# Designing a minibinder against a Rhodococcus barstar domain protein

The target is a barstar (barnase inhibitor) domain-containing protein from Rhodococcus.

Target sequence: MTGFFGNPRGEQVLTATWVAREGVRLVSSDLPDAWVNALGRVGRDLNVRQYGGVVEQVDWVAEYDPDSGCVLLLSDVTVLGRGPGGLGMSGYGAQVDDDEESVVVCIADLVQDQVARAHVAWPWGDTGGFMTPRLVDAVAVWSDKSRHTMIGSL

Starting binder: MIITEEKAKKFFEKYGIKVVEFNSEEEYIILEKNGEKVEVDISDEAAFYKFLYEVKYNYVQKNGDKSIEDILDELDYELFELLN

The predicted pose of the binder on its target:
Amino acid sequence: MTGFFGNPRGEQVLTATWVAREGVRLVSSDLPDAWVNALGRVGRDLNVRQYGGVVEQVDWVAEYDPDSGCVLLLSDVTVLGRGPGGLGMSGYGAQVDDDEESVVVCIADLVQDQVARAHVAWPWGDTGGFMTPRLVDAVAVWSDKSRHTMIGSL
Amino acid sequence: MIITEEKAKKFFEKYGIKVVEFNSEEEYIILEKNGEKVEVDISDEAAFYKFLYEVKYNYVQKNGDKSIEDILDELDYELFELLN
Repeated sequence: MTGFFGNPRGEQVLTATWVAREGVRLVSSDLPDAWVNALGRVGRDLNVRQYGGVVEQVDWVAEYDPDSGCVLLLSDVTVLGRGPGGLGMSGYGAQVDDDEESVVVCIADLVQDQVARAHVAWPWGDTGGFMTPRLVDAVAVWSDKSRHTMIGSL
Repeated sequence: MIITEEKAKKFFEKYGIKVVEFNSEEEYIILEKNGEKVEVDISDEAAFYKFLYEVKYNYVQKNGDKSIEDILDELDYELFELLN
């Protein structure tokens, strides 16, 4: 079913909630395991290295965009002491059938932006700056200058 | 638009950074410090917020014995005021 704006209402394929100290709770998913695993890895890291605020909860909805073959990840970010919900955000991620490490980098990048739009610095590196998600030797890592840490193991 | 020229000048000058050009139509700012120029895209709210965070962090880190958490807590309040 096509929404009012050509494609803003793609097929809803995942609903999940991240809760501080608990991690990702999957409500429903039609996505490949790579996506569920990737969201879990990024959610594990979301428990640490937050500065300037404390994210209490993130509500995600993923939508499949049949025109591009990509998955869009929308969010509602709740920050302690700032009232209900942050701004919703969508963005193009990886293709639905991309490999897990590529999906992890994509989700990490999107979630970092979702958290930054809620005015929380995450993840902050030991050298004083935002860590950058990237693929290094086909492994998804947070890069802090020359140091790399596997996403999911912060 | 994420930020006005007036607010941008007020913020960056506080941190020793000159606003050389503010282009609202093309949504970029050209900044200069110590003879070095950088162009910053202000159409991407997350990227701009992250840039502002690093600017203040680097400035305060040079001048202080404050913990990282104290620095970042002060940033949050200032950036909230700046962007709202």

Every structure and every change in binding described here is a computed prediction, not a measurement.

## 1. E45S and A46V

Does the E45S, A46V variant lose or gain affinity relative to the starting binder? It is predicted to lose affinity. In binder helix 2, Glu45 forms a salt bridge with the target's Arg117, and Ala46 rests against the target's Asp113 and Arg117. The variant has no reliable bound structure, perhaps because serine removes the charge or valine crowds the site.

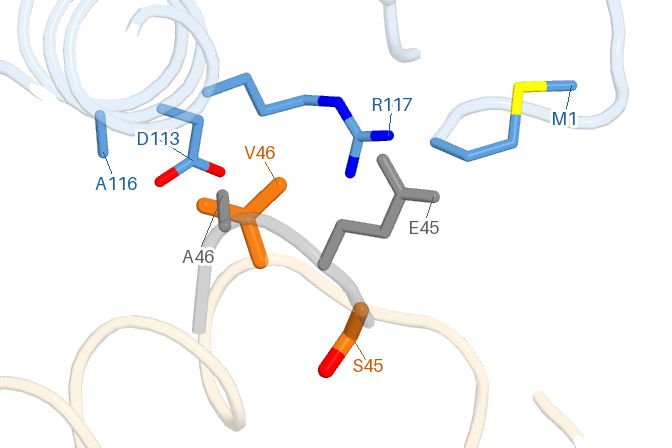
E45S and A46V near target Asp113, Ala116 and Arg117, with old side chains gray, new ones orange and target residues blue. The close-ups each come from a single predicted structure, whose polar contacts are dashed; the text follows the consensus of the predictions, so the two can differ.

## 2. L83T

Could L83T strengthen binding? Yes, predicted binding improves, and this variant becomes the parent sequence. Threonine, at the end of helix 3, meets the target's His119 as leucine does. Elsewhere, binder Tyr53 picks up target Val120, while binder Tyr49 loses a hydrogen bond to the His119 backbone. These changes do not clearly explain the gain.

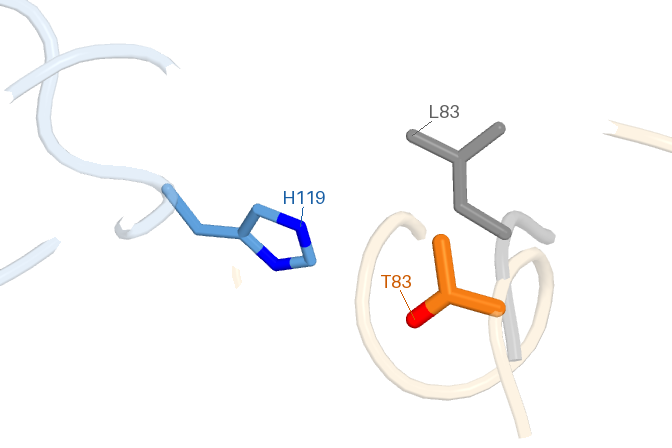
L83T beside target His119.

## 3. A46L and Y53E

If we make A46L and Y53E, do we lose affinity? Yes, predicted affinity falls sharply. Binder Tyr53, in helix 2, lies against the target's Val120, Ala121, Trp124 and Phe130 and hydrogen bonds to its backbone at His119 and Val120. No convincing complex emerges for the variant. Glutamate probably suits this nonpolar patch poorly, though a bulkier residue at binder position 46 may also hurt.

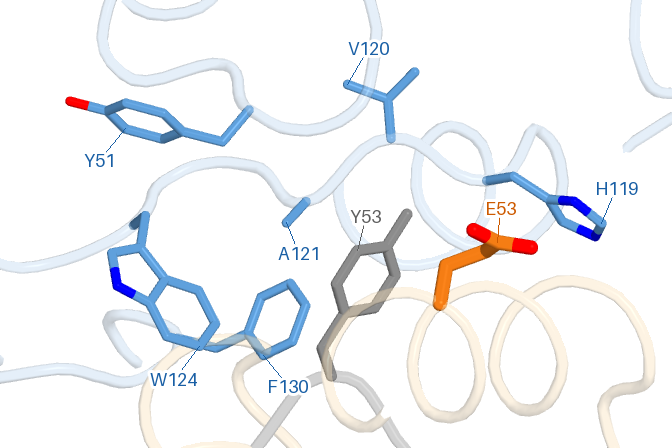
Y53E overlaid on the parent's pose, near target Val120, Ala121, Trp124 and Phe130.

## 4. Y57R and L72I

Can you tell whether Y57R with L72I loses or gains affinity? It is predicted to lose a great deal. Binder Tyr57 in helix 2 and Leu72 in helix 3 share the target's Trp124, and reach its Gly128 and Tyr51, respectively. The variant's placement is uncertain, but added charge or altered branching could disturb this hydrophobic cluster.

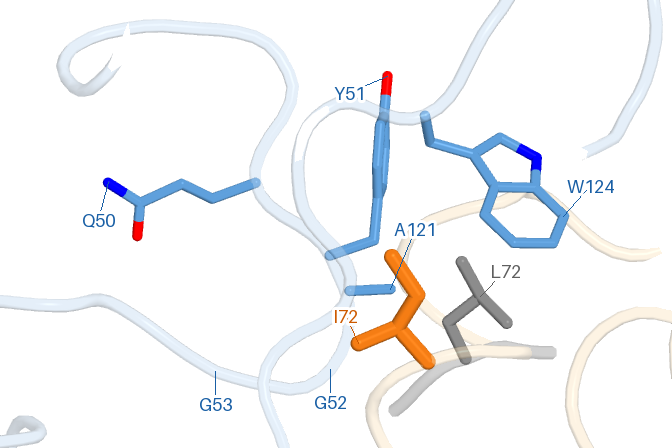
L72I overlaid on the parent's pose, near target Tyr51, Ala121 and Trp124.

## 5. K50L and I68L

Could K50L and I68L boost binding? No, they are expected to weaken it greatly, and the complex cannot be modelled reliably. Binder Lys50, in helix 2, makes a salt bridge to target Asp113 and a hydrogen bond to target Gln112, and a leucine side chain can make neither. Reshaping binder Ile68, which leans on the target's Tyr51 and Trp124, may add to the cost.

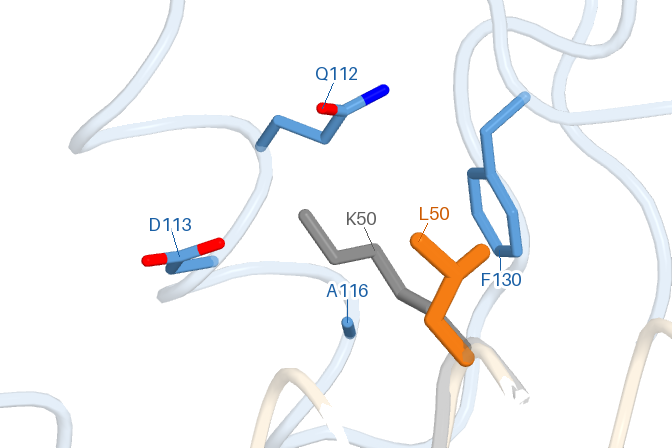
K50L overlaid on the parent's pose, near target Gln112, Asp113, Ala116 and Phe130.

## 6. Y53R and L72I

If we make Y53R and L72I, does affinity fall? Yes, computed affinity falls steeply, with no dependable binding arrangement. Arginine would bring charge into the nonpolar patch that binder Tyr53 covers, so that site may dislike either sign of charge. Isoleucine beside the target's Tyr51 and Trp124 could also be responsible.

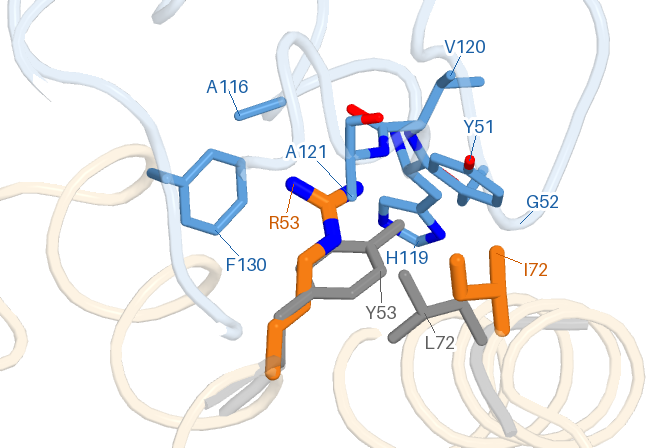
Y53R and L72I overlaid on the parent's pose, near target Tyr51, Val120, Ala121 and Phe130.

## 7. E54K

Does E54K lose or gain affinity relative to the parent sequence? The prediction is a large loss. Binder Glu54, in helix 2, sits against the target's Gly129 and Phe130 and hydrogen bonds to the Phe130 backbone. The variant's bound structure is unclear, but a lysine side chain cannot replace glutamate as a hydrogen bond acceptor, a plausible cause.

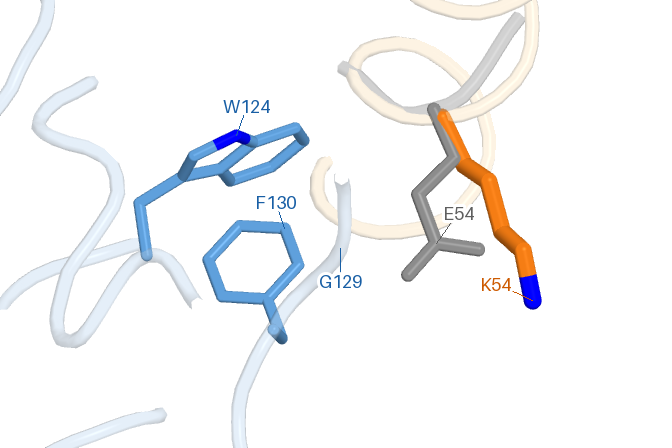
E54K beside target Trp124, Gly129 and Phe130.

## 8. Y53F and L72F

Could Y53F and L72F tighten binding? Yes, predicted binding improves greatly, and both mutations join the parent sequence. Binder Phe53 gives up tyrosine's hydrogen bonds but nestles against the target's His119, Val120, Ala121 and Phe130. Binder Phe72 keeps leucine's contacts with target Tyr51 and Trp124 and adds target Ala121. The two rings probably fill this nonpolar surface better, although neither can take the credit alone.

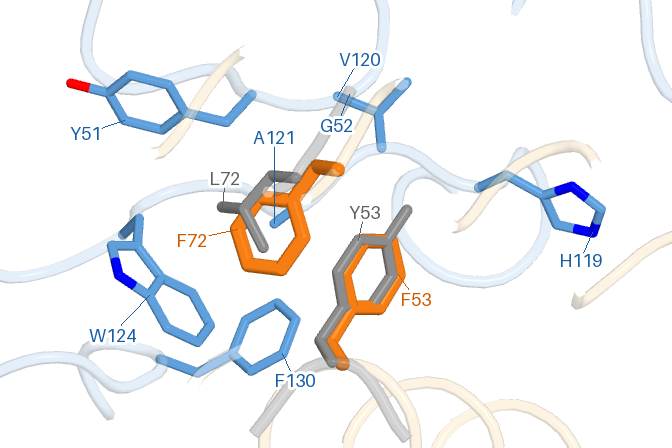
Y53F and L72F among target Tyr51, His119, Val120, Ala121, Trp124 and Phe130.

## 9. D73N

If we make D73N, do we lose affinity? No, predicted affinity stays about level, and the parent sequence is unchanged. Binder Asp73, in helix 3, only grazes the target's Gly52, and asparagine merely brushes its Gly52 and Gly53. The charge at this fringe seems to matter little.

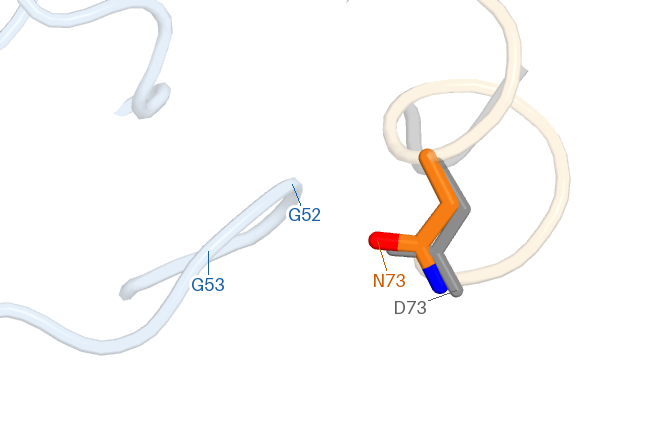
D73N near target Gly52 and Gly53.

## 10. F53A and Y57L

Which way does affinity move with F53A and Y57L? It is predicted to drop sharply. Of the four target residues under the Phe53 ring, alanine keeps only Phe130. Binder Leu57 retains target Trp124 and trades target Gly128 for Tyr51. The binder shifts, forming new polar contacts but losing its salt bridge to target Arg117. The new contacts apparently cannot make up for those lost.

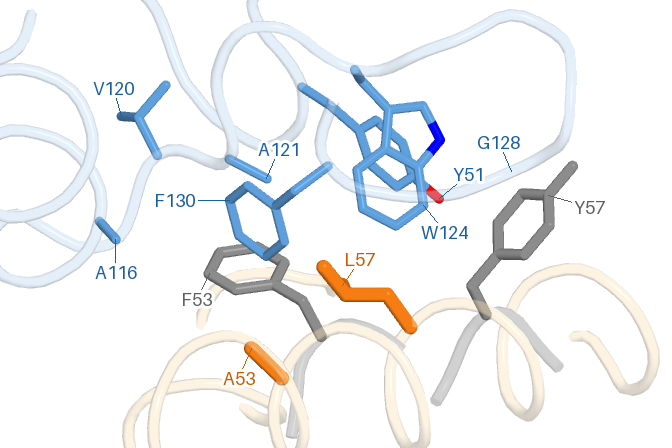
F53A and Y57L near target Tyr51, Ala121, Trp124 and Phe130.

## 11. K50V

Might K50V improve binding? No, modelled binding is much weaker. Valine still touches the target's Asp113 and Phe130, but loses lysine's salt bridge and its contacts with target Gln112 and Ala116, and the binder shifts position. This single mutation suggests that lysine's reach, its charged tip, or both are important.

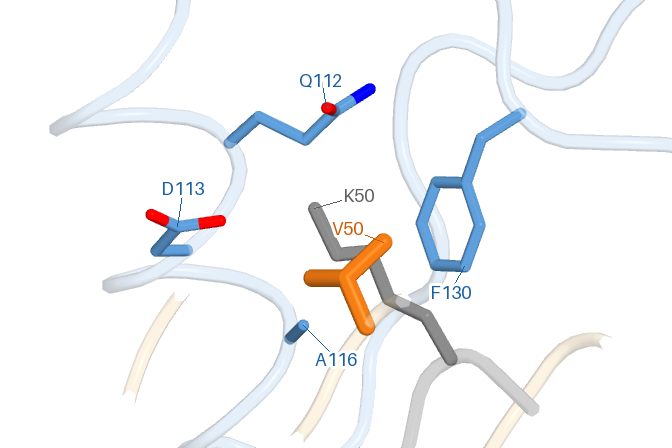
K50V near target Gln112, Asp113, Ala116 and Phe130.

## 12. K50M and E69V

Do K50M and E69V cost us affinity? Yes, predicted affinity falls. Methionine preserves lysine's packing against target Gln112, Ala116 and Phe130, but not the hydrogen bond or salt bridge, and binder Phe53 exchanges target His119 and Val120 for Trp124. Binder position 69 hardly reaches the target either way. The milder loss than with K50V suggests that length helps but is insufficient without charge.

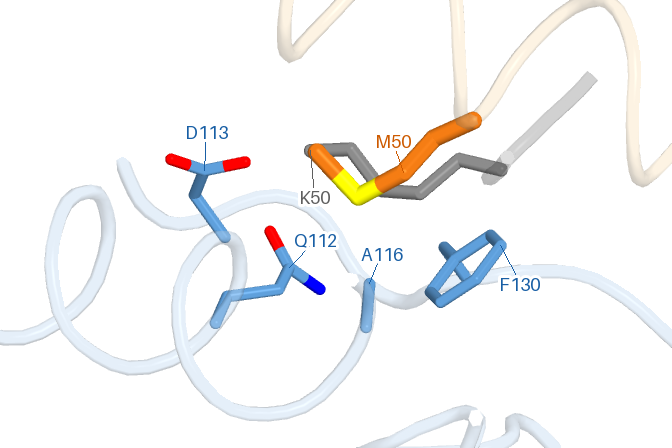
K50M beside target Gln112, Asp113, Ala116 and Phe130.

## 13. F53N and E69Q

Does the F53N, E69Q variant lose or gain affinity? It is expected to lose heavily, and no trustworthy complex is found. Binder Glu69 only skims target Tyr51, so the likelier cause is the small, polar asparagine replacing a ring on the target's Val120, Ala121 and Phe130.

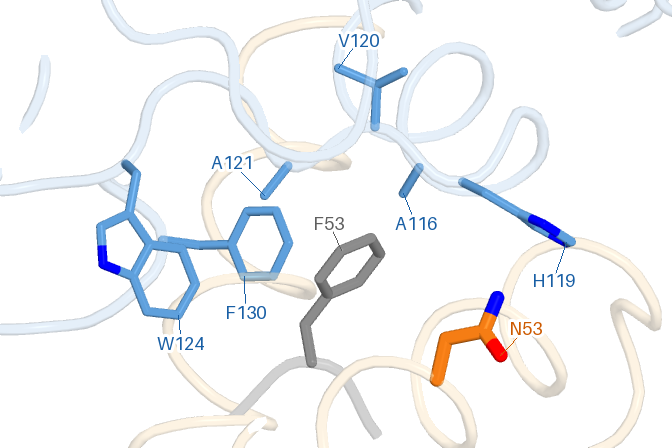
F53N overlaid on the parent's pose, near target His119, Val120, Ala121 and Phe130.

## 14. E69L and F72L

Could E69L and F72L boost binding? No, they greatly reduce predicted binding. Binder Leu69 makes no lasting contact, and Leu72 meets target Gly52 in place of the Tyr51, Ala121 and Trp124 that phenylalanine covers. Binder Ile68 also slips off target Trp124. The ring at position 72 may help seat this stretch of helix 3.

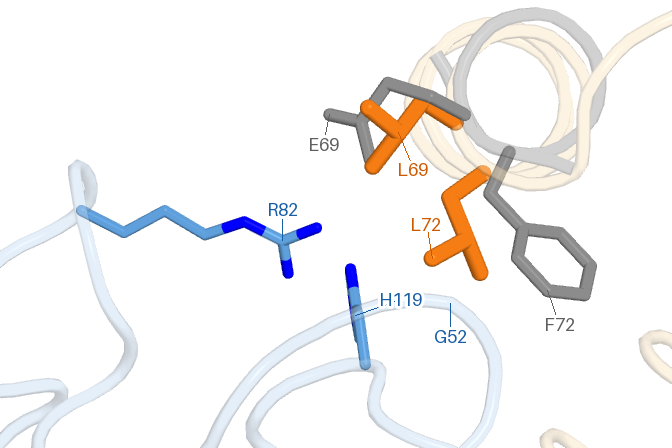
E69L and F72L near target Gly52, Arg82 and His119, with the parent overlaid on the variant's pose.

## 15. F53Y and I68S

If we make F53Y and I68S, do we lose affinity? Yes, the computed loss is large. Tyrosine keeps target Ala121 and Phe130 but no longer lies against His119 and Val120, while serine keeps target Tyr51 and loses Trp124. Both mutations add a hydroxyl to a largely nonpolar interface, and either could contribute.

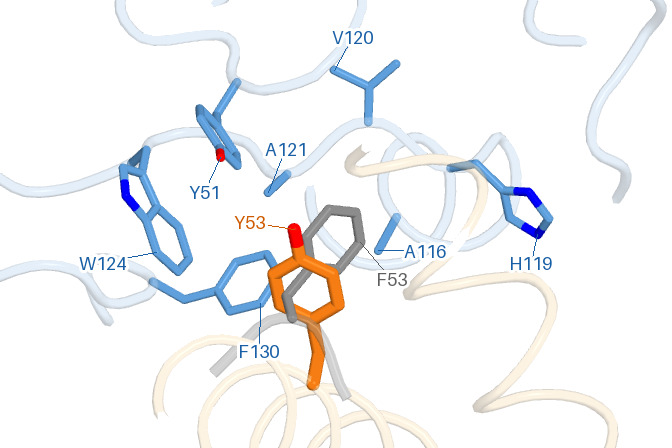
F53Y among target His119, Val120, Ala121 and Phe130.

## 16. G16D and Y49L

Would you expect G16D with Y49L to lose or gain affinity? It is predicted to gain, and both mutations enter the parent sequence. Binder position 16 lies in a loop with no stable target contact. In helix 2, Tyr49 touches the target's Ala116, Arg117 and His119, whereas leucine keeps only Arg117. Binder Asp76 now settles against His119, perhaps using the freed space, but the contacts leave the cause uncertain.

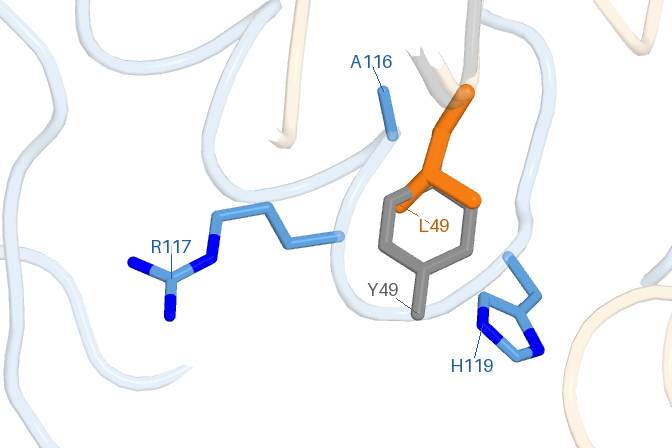
Y49L beside target Ala116, Arg117 and His119.

## 17. I68Y and E69R

Could I68Y and E69R strengthen binding? No, predicted binding is far weaker. In the parent sequence, both helix 3 residues rest on target Tyr51, and Ile68 also meets target Trp124. Neither replacement holds a contact, and binder Phe72 loses Trp124 too. The added bulk or reversed charge may unseat the helix.

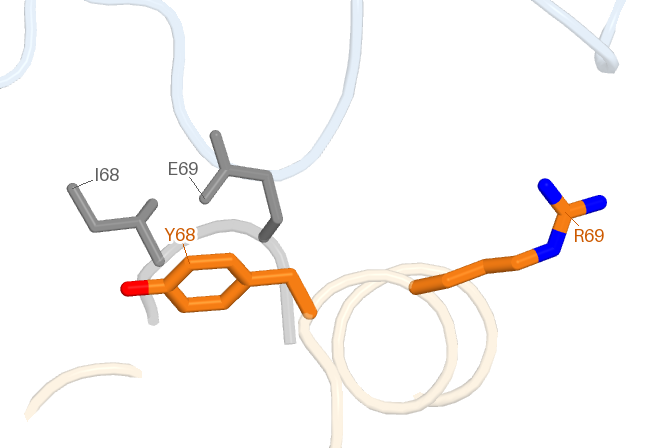
I68Y and E69R, with the parent overlaid on the variant's pose.

## 18. D76S and F80P

If we introduce D76S and F80P, is affinity lost? Yes, modelled affinity falls. Binder Asp76 forms a salt bridge with target Arg82 and hydrogen bonds with target His119, all of which vanish with serine. Binder Pro80 touches His119 more than phenylalanine does, but proline tends to disrupt helices, so both mutations may carry a cost.

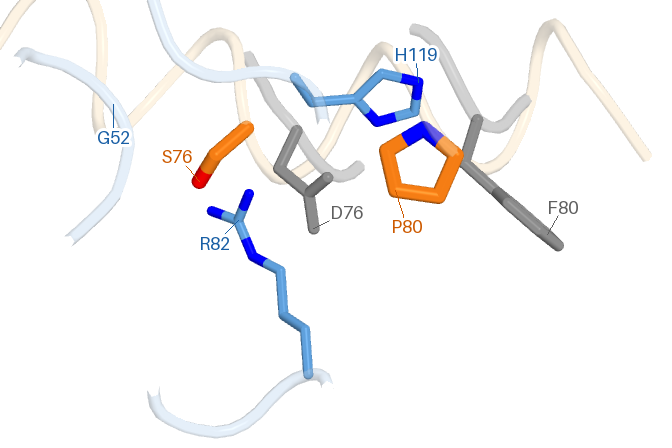
D76S and F80P near target Gly52, Arg82 and His119.

## 19. E54R and F72L

Does the E54R, F72L variant lose or gain affinity? A large loss is predicted. Arginine lacks glutamate's hydrogen bond to the target's Phe130 backbone and scarcely reaches its Trp124. Binder position 72 leaves target Tyr51 and Trp124 for Gly52, Gly53 and Arg82, while binder Ile68 and Glu69 lose their packing. The hold of both helices appears disturbed.

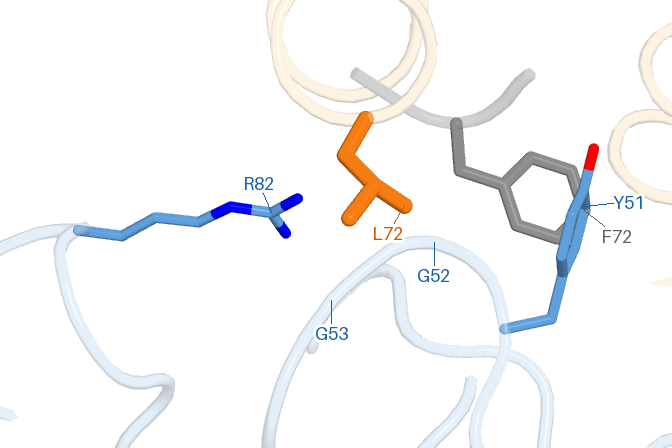
F72L near target Tyr51, Gly52, Gly53 and Arg82, with the parent overlaid on the variant's pose.

## What the target wants from a binder

The best design carries G16D, Y49L, Y53F, L72F and L83T, and is predicted to bind far better than the starting binder.

Final sequence: MIITEEKAKKFFEKYDIKVVEFNSEEEYIILEKNGEKVEVDISDEAAFLKFLFEVKYNYVQKNGDKSIEDIFDELDYELFELTN

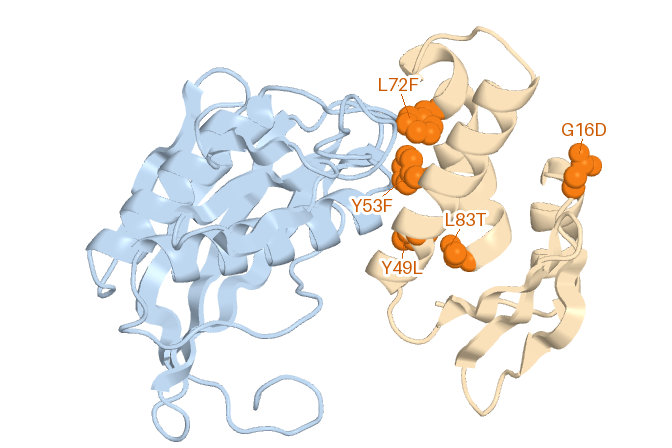
The final complex, with the target pale blue, the binder pale orange and side chains that differ from the start as orange spheres.

The predictions favor a nonpolar center. Binder Phe53 covers the target's His119, Val120, Ala121 and Phe130, binder Phe72 and Ile68 cover its Tyr51 and Trp124, and binder Tyr57 adds a ring against Trp124. These preferences come from paired mutations, so individual contributions remain uncertain.

Around that center, they favor matched polar partners: binder Lys50 for target Gln112 and Asp113, and binder Glu54 for the target's Phe130 backbone, both supported by single mutations. Less directly, they support binder Glu45 and Asp76 opposite target Arg117 and Arg82, along with a small residue at binder position 46, leucine at 49 and threonine at 83. Position 73 tolerates aspartate or asparagine.

In the binder, the predictions argue against small or charged residues at 53, uncharged aliphatic residues at 50, positive charge at 54, and changes at 57, 68 or 72 that loosen the cluster around the target's Tyr51 and Trp124.